The target was endoribonuclease YbeY from a Synergistaceae bacterium.

Target sequence: MTFEFTFDLKEKSDISHENIKKIENIYTSFLLKKNVIPEAVSYVNVSLTFMDLSNMTILNNEYRHMSEGTDVLSFPFWETEDSFFSPPLDWRFLPLGDIIICPEIIKQNAIEQKKEVINEMVLVIFHGLLHLIGYDHDNNERKQQMWKEQNDLLLEYFTSNT

Starting minibinder sequence: MSEEEELIEEVEKRMLKRFIKVFIKELEYHEEKLKKAIKDESDEEEIKEIKKQLDKFEKEFNKELYKFKGLFFAKI

Backbone model:
């Protein structure tokens, strides 16, 4: 079973086309390995948007009731109670959800952790992608599972030539 | 309407538009299948099956659209 995974993002974005293509390839392989995408699906899509700190603070307040900004907000379309991933089984085109990222906070976090900005950006993108298929960190067991997948994806990104 | 309310509305409209685009693309796909089956003079059972698939999709889409219009939620 094969499908095509792509991001939907604006032409001007805070991440290069080359880096996006690499993430798309790695996440495609990840989704195939996990076998979580219904067999009918031919196309999988995620919206990726970048917003400034002011807008992210507004959104974080609206959807999470927090007064500060955040580096990422993920909007899963197919999550049910208990974080189960339950997409439609017969759709050929499957949007997973939307990911909104604040580059300002990513840059701040990278500086504080003495990491490259691109490393932090890729980490946050994979983190958001995992949320869209039902991963979460609301308890210790789920957190460890999500962190393992996140670390494996990061390792592949930085050790892969394509 | 405030700038905050406009931002929230734009984000939610964008998510809803992506959902609707899926519906339109699927309708176009089934319409193409039906037109081809009629042009090729396929038997009644094949045309009936294409219509059945379209009806099933419309029913499931309306169910998912109803749930989607009720609440958006976000994770970090």
């Amino acid at each position: 079973m094969t499908f095509e995974f792509t991001f939907d993002l604006k032409e001007k974005s805070d991440i290069s086309h080359e880096n996006i293509k690499k993430i798309e390839n790695i996440y495609t392989s990840f989704l195939l390995k996990k076998n979580v995408i219904p067999e009918a699906v031919s196309y999988v899509n995620v919206s990726l948007t970048f917003m400034d700190l002011s807008n992210m603070t507004i959104l974080n307040n609206e959807y999470r009731h927090m007064s500060e900004g955040t580096d990422v907000l993920s909007f899963p379309f197919w999550e049910t109670e208990d974080s189960f991933f339950s997409p439609p089984l017969d759709w050929r085109f499957l949007p997973l959800g939307d990911i909104i990222i604040c580059p300002e906070i990513i840059k701040q976090n990278a500086i504080e952790q003495k990491k490259e900005v691109i490393n932090e950006m890729v980490l946050v993108i994979f983190h958001g992608l995992l949320h869209l298929i039902g991963y979460d960190h609301d308890n210790n067991e789920r957190k460890q599972q999500m962190w393992k997948e996140q670390n494996d994806l990061l390792l592949e990104y930085f050790t892969s030539n394509t | 309407m405030s700038e905050e309310e406009e931002l929230i509305e734009e984000v939610e409209k964008r998510m809803l538009k992506r959902f609707i685009k899926v519906f339109i693309k699927e309708l176009e796909y089934h319409e193409e299948k039906l037109k081809k089956a009629i042009k090729d003079e396929s038997d009644e059972e094949e045309i009936k099956e294409i219509k059945k698939q379209l009806d099933k999709f419309e029913k499931e889409f309306n169910k998912e659209l109803y749930k989607f219009k009720g609440l958006f939620f976000a994770k970090i």

All structures were modelled, and their binding effects were predicted rather than measured.

Trial 1 made Leu7→Met/Glu60→Pro in the binder. Leu7, in helix 1, had touched target Met51, Asn55, Ile58 and Leu59, while Glu60, in helix 2, lay near the target's like-charged Asp90. The pair made predicted binding far worse. Met7 lost target Met51, and binder Phe61 and Glu64 left target Trp91, suggesting that proline disturbed helix 2.

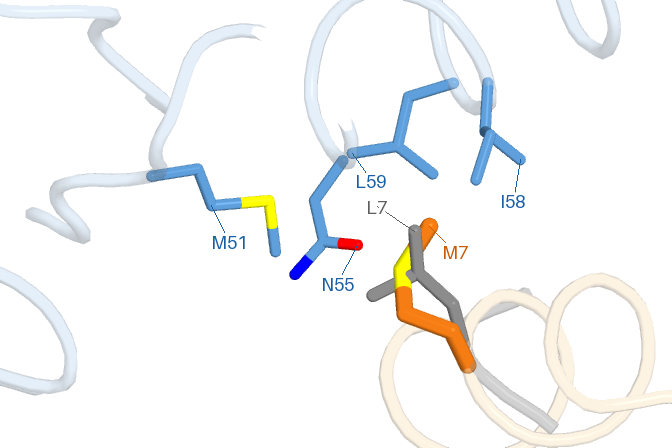
Leu7→Met beside target Met51, Asn55, Ile58 and Leu59, with the old side chain gray, the new one orange and target residues blue. These views use one predicted model apiece and draw its polar contacts as dashes; some don't hold up in repeat predictions, and the text doesn't count them.

Trial 2 tried Glu60→Leu/Phe73→Ser. Phe73, in the binder's tail loop, had rested on target Pro76 and Glu79. With these replacements, binding was expected to weaken. Both new side chains only grazed the target, and any relief of charge repulsion at position 60 apparently did not compensate.

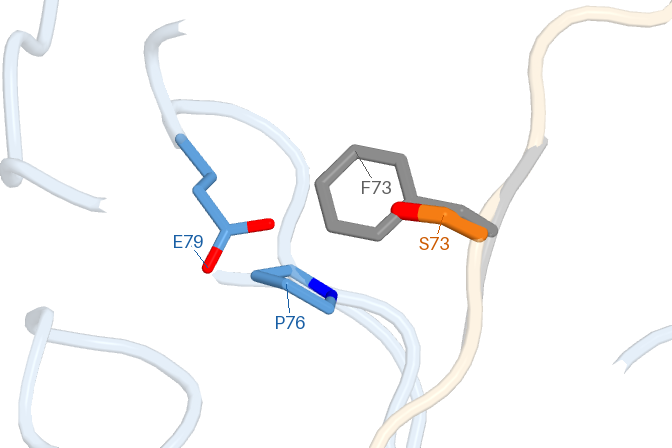
Phe73→Ser beside target Pro76 and Glu79.

Trial 3 introduced Phe61→Met/Ala74→Gly. Phe61 had touched target Trp91, and Ala74 target Tyr63, Leu73 and Phe75. The computed outcome was a decline in binding. Both positions lost their packing, and glycine may also have loosened the tail.

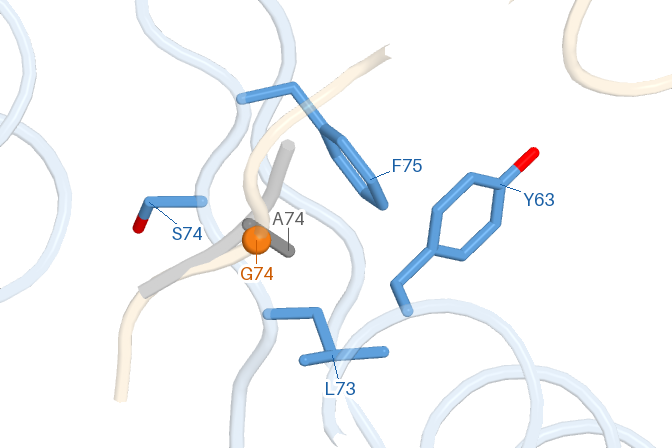
Ala74→Gly among target Tyr63, Leu73, Ser74 and Phe75.

Trial 4 tested Val22→Gln/Lys75→Phe. Val22 had sat against target Trp91, Phe93 and Pro95, while Lys75 formed salt bridges with target Glu79 and Asp136 and a backbone hydrogen bond with Ser74. Binding-wise, the variant was predicted to be impaired. Gln22 kept only Pro95, and Phe75 kept the backbone bond without the salt bridges. Either loss could have mattered.

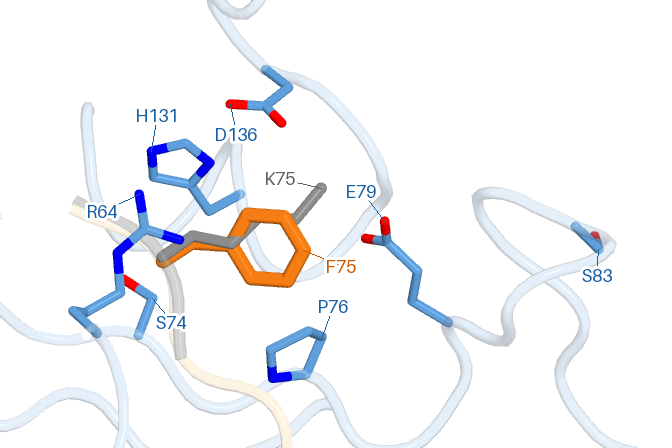
Lys75→Phe near target Ser74, Glu79, His131 and Asp136.

Trial 5 combined Glu3→Leu/Arg18→His/Val22→Phe/Ile76→Phe. Glu3 had no stable partner, Arg18 bonded to target Asn45, Gly97 and Asp98, Val22 lay on the patch around target Phe93, and Ile76 touched target Arg64 and Thr70. The set made modelled binding better and became the current lead. His18 hydrogen-bonded to target Asn45 and Asp98 and added packing against Val46, Phe77 and Pro95. Phe22 reached target Tyr43 and Asn45, Phe76 kept Arg64, and Leu3 stayed free. The rings at 18 and 22 probably covered the target's strands more fully, though no replacement was isolated.

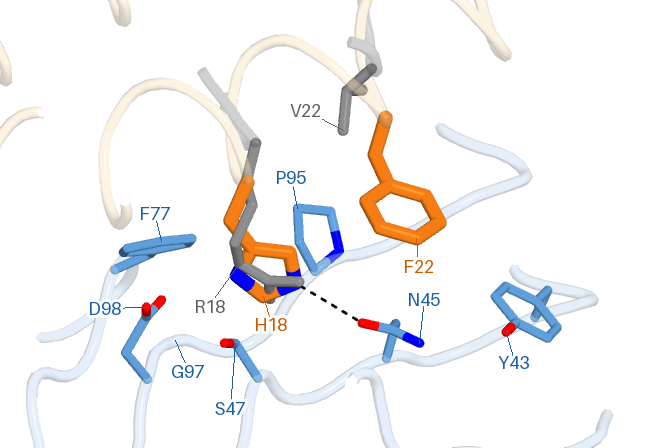
Arg18→His/Val22→Phe against target Tyr43, Asn45, Phe77, Pro95 and Asp98.

Trial 6 made Phe22→Glu/Ala74→Pro. Phe22 had covered target Tyr43, Asn45, Phe93 and Pro95, and Ala74 target Tyr63, Leu73 and Phe75. With both introduced, predicted binding stayed about the same. Glu22 lost the two aromatic partners, but Pro74 kept alanine's contacts and binder Phe72 settled against target Tyr63 and Phe75, perhaps offsetting the loss.

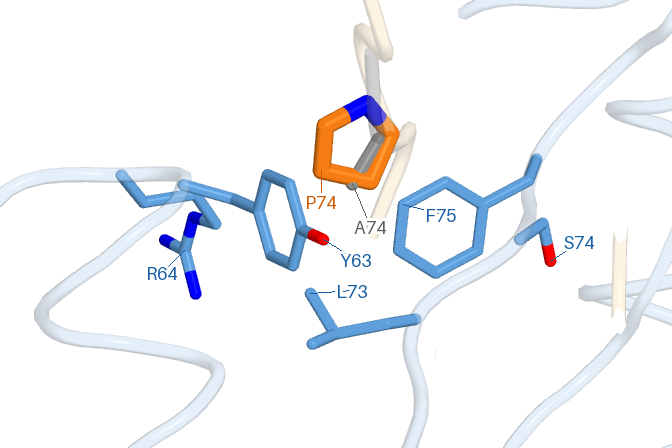
Ala74→Pro among target Tyr63, Leu73 and Phe75.

Trial 7 changed the same two residues of the current lead with Phe22→Arg/Ala74→Pro. The predicted result was a decline in binding. Arg22 hydrogen-bonded to target Asn45 but also lost Tyr43 and Phe93. Only position 22 differed from trial 6, so arginine seemed less suitable than glutamate, possibly because of the positive charge on target Arg92.

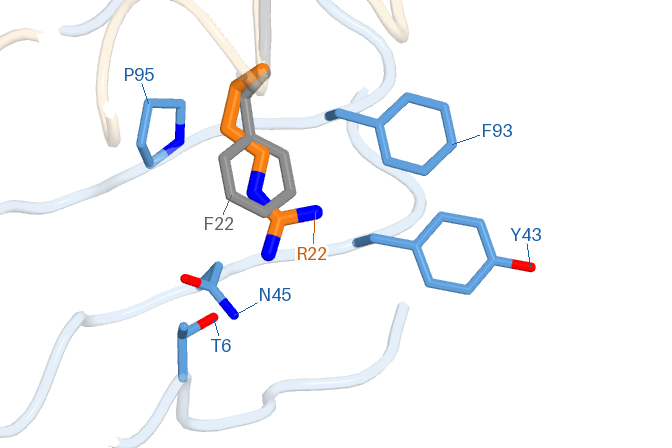
Phe22→Arg beside target Tyr43, Asn45, Phe93 and Pro95.

Trial 8 tried Glu26→Asn/Phe57→Val. Glu26 had lain along target Trp91, Arg92 and Phe93, bonding to the backbone of the latter two, and Phe57 touched Trp91. In computed binding the variant was improved, and it became the current lead. Asn26 kept both bonds and Val57 kept Trp91, while binder His30 gained a bond to the backbone of target Asp90 and binder Glu60 met target Pro88. The smaller side chains may have let this target loop sit closer.

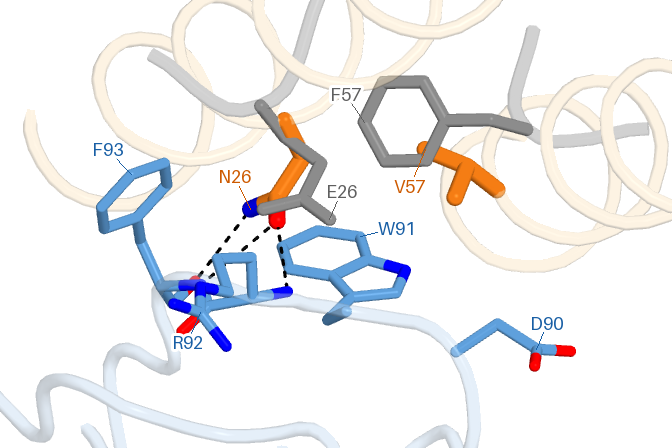
Glu26→Asn/Phe57→Val near target Asp90, Trp91, Arg92 and Phe93.

Trial 9 tested Glu4→Gln/Lys75→Tyr. Glu4 had touched target Ile58, and Lys75 still held its two salt bridges. The pair made little difference to predicted binding. Gln4 kept Ile58. Tyr75 retained the backbone bond to target Ser74 and hydrogen-bonded to Glu79, which may have made up for the missing charge.

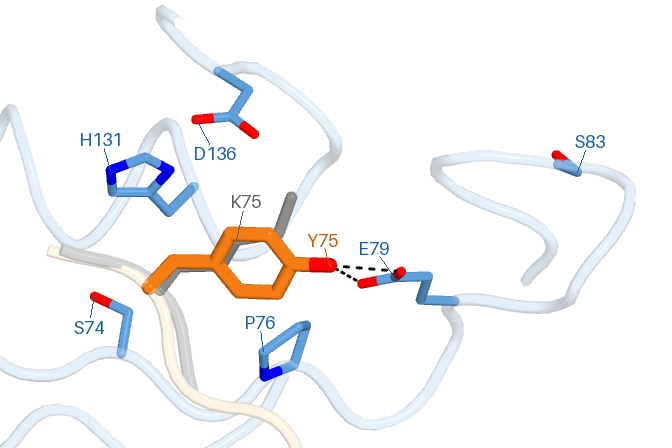
Lys75→Tyr near target Ser74, Glu79, His131 and Asp136.

Trial 10 made Phe73→Lys/Lys75→Arg, at two tail residues that had both contacted target Glu79. With these in place, binding was expected to stay about the same. Lys73 only brushed the target, but Arg75 reproduced lysine's interactions, which probably kept the tail anchored.

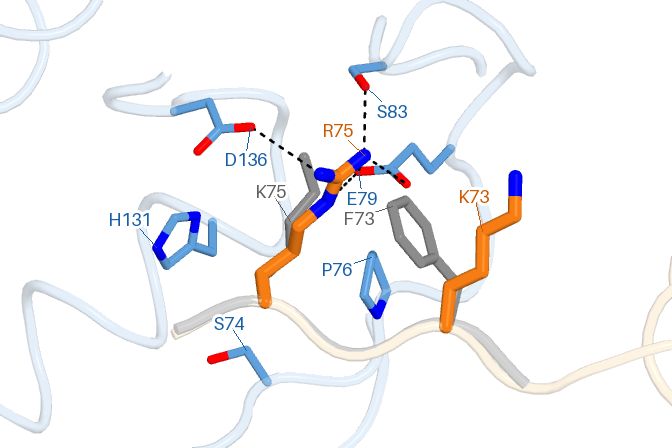
Phe73→Lys/Lys75→Arg near target Pro76, Glu79 and Asp136.

Trial 11 combined Glu4→Gln/Phe61→Gln/Phe68→Leu/Lys75→Ile. The first three had met target Ile58, Trp91 (faintly) and Phe77 respectively, while Lys75 paired with target Ser74. The modelled outcome was a decline in binding. Gln4 and Leu68 kept their partners and Gln61 had none. Ile75 moved to target Glu62 and Tyr63, and its neighbours lost packing, so a displaced tail was a likely cause.

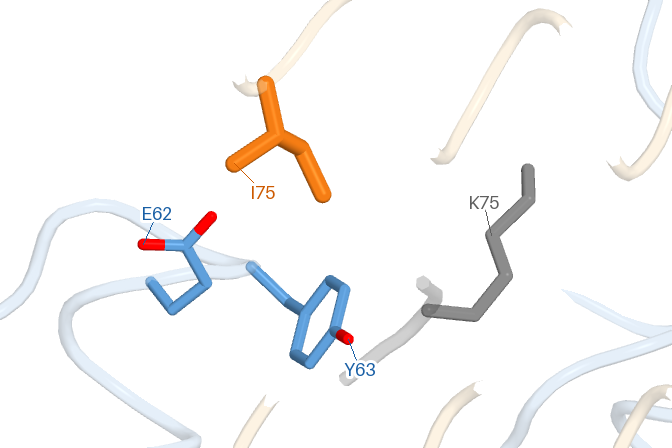
Lys75→Ile near target Glu62 and Tyr63, with the old binder laid onto the new pose.

Trial 12 tried Leu7→Met/Phe72→Leu. Leu7 had touched target Asn55, Ile58 and Leu59, whereas Phe72 scarcely reached target Tyr63. Binding-wise, the variant was predicted to be improved, and it became the current lead. Met7 lost Leu59, but Leu72 nestled against target Phe75 and Phe77, and binder Phe73 gained target Thr80 and Glu81. Better seating of the tail was a plausible reason. Methionine's presence here also pointed to proline as the problem in trial 1.

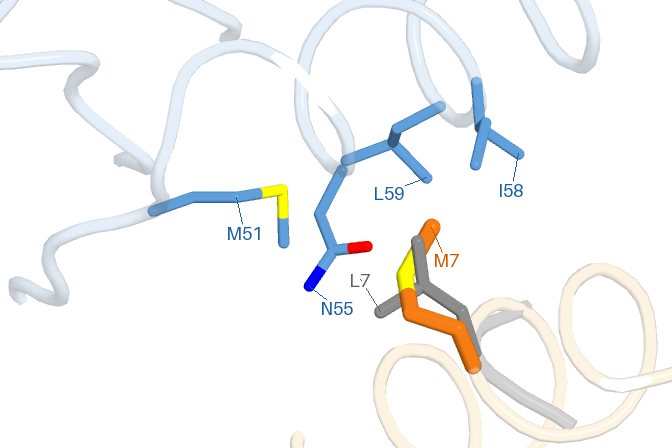
Leu7→Met beside target Met51, Asn55, Ile58 and Leu59.

Trial 13 introduced Phe22→Val/Phe23→Ile/Gln53→Lys/Lys75→Ser. Phe22 had reached from target Tyr43 to Phe93, Phe23 touched target Trp91, Gln53 grazed target Asp90, and Lys75 secured the tail. The set made computed binding far worse. Val22 lost Tyr43, Ile23 kept Trp91, and neither Lys53 nor Ser75 held a lasting contact. Binder His18 and Phe19 also shed contacts, so helix 1 and the tail probably both suffered.

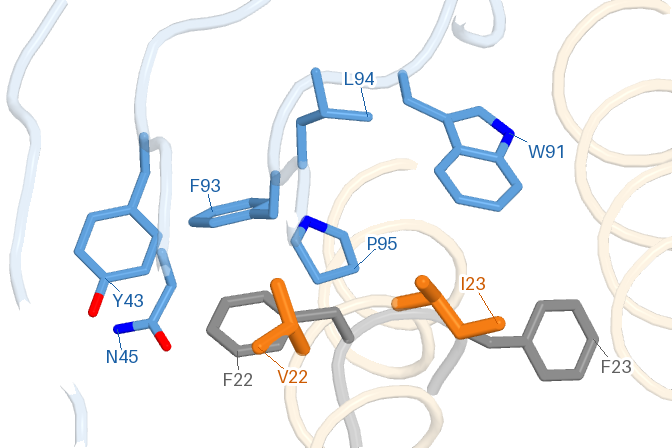
Phe22→Val/Phe23→Ile against target Tyr43, Trp91, Phe93 and Pro95.

Trial 14 made Lys56→Arg/Glu64→Thr in helix 2. Lys56 had lain against target Asp90 in a salt bridge, and Glu64 against target Trp78. With these replacements, binding was predicted to weaken. Arg56 kept the bridge without the packing, and Thr64 still met Trp78, but binder Leu72 and Phe73 lost contacts. Threonine, which suits helices poorly, may have shifted the tail.

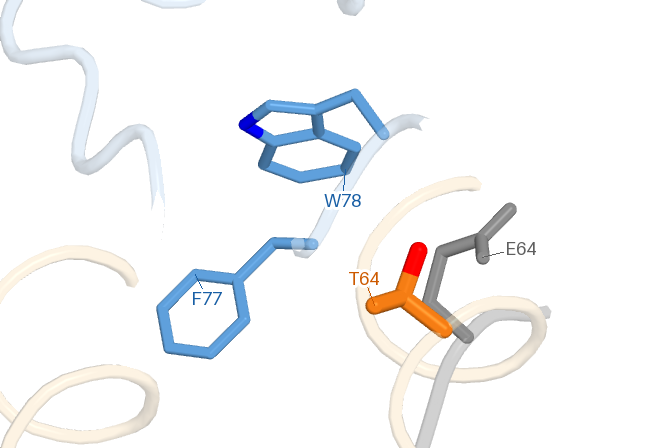
Glu64→Thr beside target Phe77 and Trp78.

Trial 15 combined Met15→Ala/Phe19→Leu/Phe73→His/Lys75→Arg. Met15 had touched target Phe75 and Asp98, Phe19 target Phe77, Trp78 and Trp91, and both tail residues target Glu79. The predicted outcome was weaker binding. Ala15 lost target Phe75, Leu19 lost Trp91, His73 made only glancing contact, and Arg75 lacked the bridge to target Asp136. Thinner hydrophobic packing at the centre of the interface probably contributed.

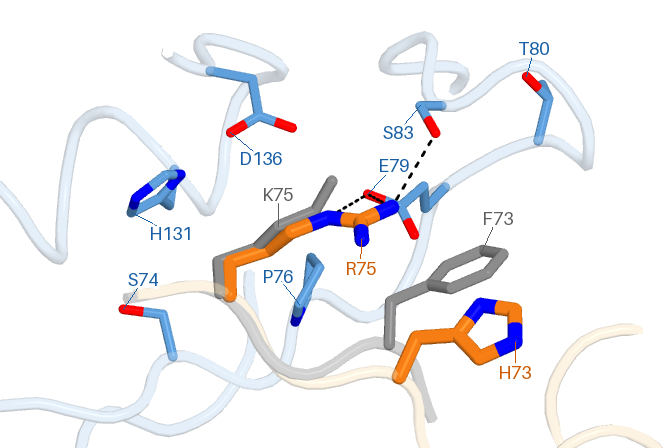
Phe73→His/Lys75→Arg near target Pro76, Glu79, Thr80 and Asp136.

Trial 16 tested Glu64→Thr/Lys75→Arg. Glu64 had rested on target Trp78, and Lys75 bridged to target Glu79 and Asp136. In modelled binding, the variant was impaired. Those contacts survived, but binder Phe73 left target Thr80 and Glu81. Since arginine had been tolerated in trial 10, the threonine shared with trial 14 was the likelier cause.

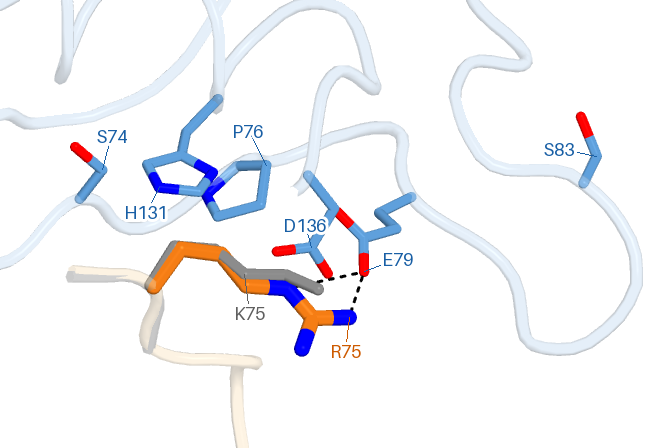
Lys75→Arg near target Ser74, Glu79 and Asp136.

Trial 17 tried Phe61→Tyr/Phe73→His. Phe61 had skimmed target Trp91, and Phe73 lay along target Glu79, Thr80 and Glu81. The pair left predicted binding about the same. Tyr61 remained marginal, while His73 gained a hydrogen bond to Glu79 that perhaps balanced its reduced packing.

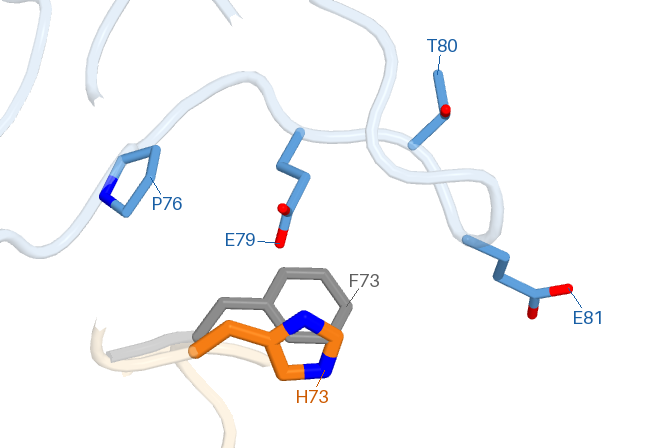
Phe73→His beside target Pro76, Glu79, Thr80 and Glu81.

The best design came from trial 12 and carried Glu3→Leu/Leu7→Met/Arg18→His/Val22→Phe/Glu26→Asn/Phe57→Val/Phe72→Leu/Ile76→Phe. It was predicted to bind far better than the start, with a confidently modelled interface.

Final sequence: MSLEEEMIEEVEKRMLKHFIKFFIKNLEYHEEKLKKAIKDESDEEEIKEIKKQLDKVEKEFNKELYKFKGLLFAKF

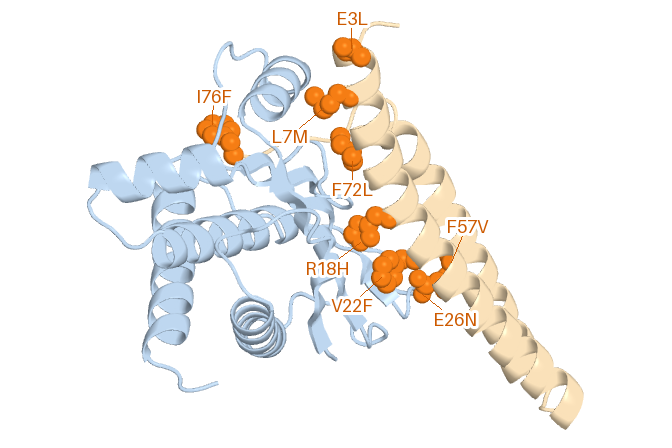
The final complex, with the target pale blue, the binder pale orange and side chains that differ from the start as orange spheres.

The predictions favored a binder that covered the target's aromatic residues with large hydrophobic side chains at 15, 19 and 22, alongside a histidine at 18 that both packed and hydrogen-bonded. They also favored the compact Asn26 and Val57 around target Trp91, and Leu72 against target Phe75 and Phe77. In the tail, alanine or proline suited position 74, and position 75 did best with lysine, arginine or tyrosine, which kept the backbone bond to target Ser74 and a polar link to Glu79. The backbone of binder residue 76 bonded to target His127, His131 and His137.

The choices to avoid appeared to be proline at 60, threonine at 64, arginine at 22, glycine at 74, isoleucine or serine at 75, and smaller side chains at 15 and 19. Because replacements always came in combination, these preferences remained inferences.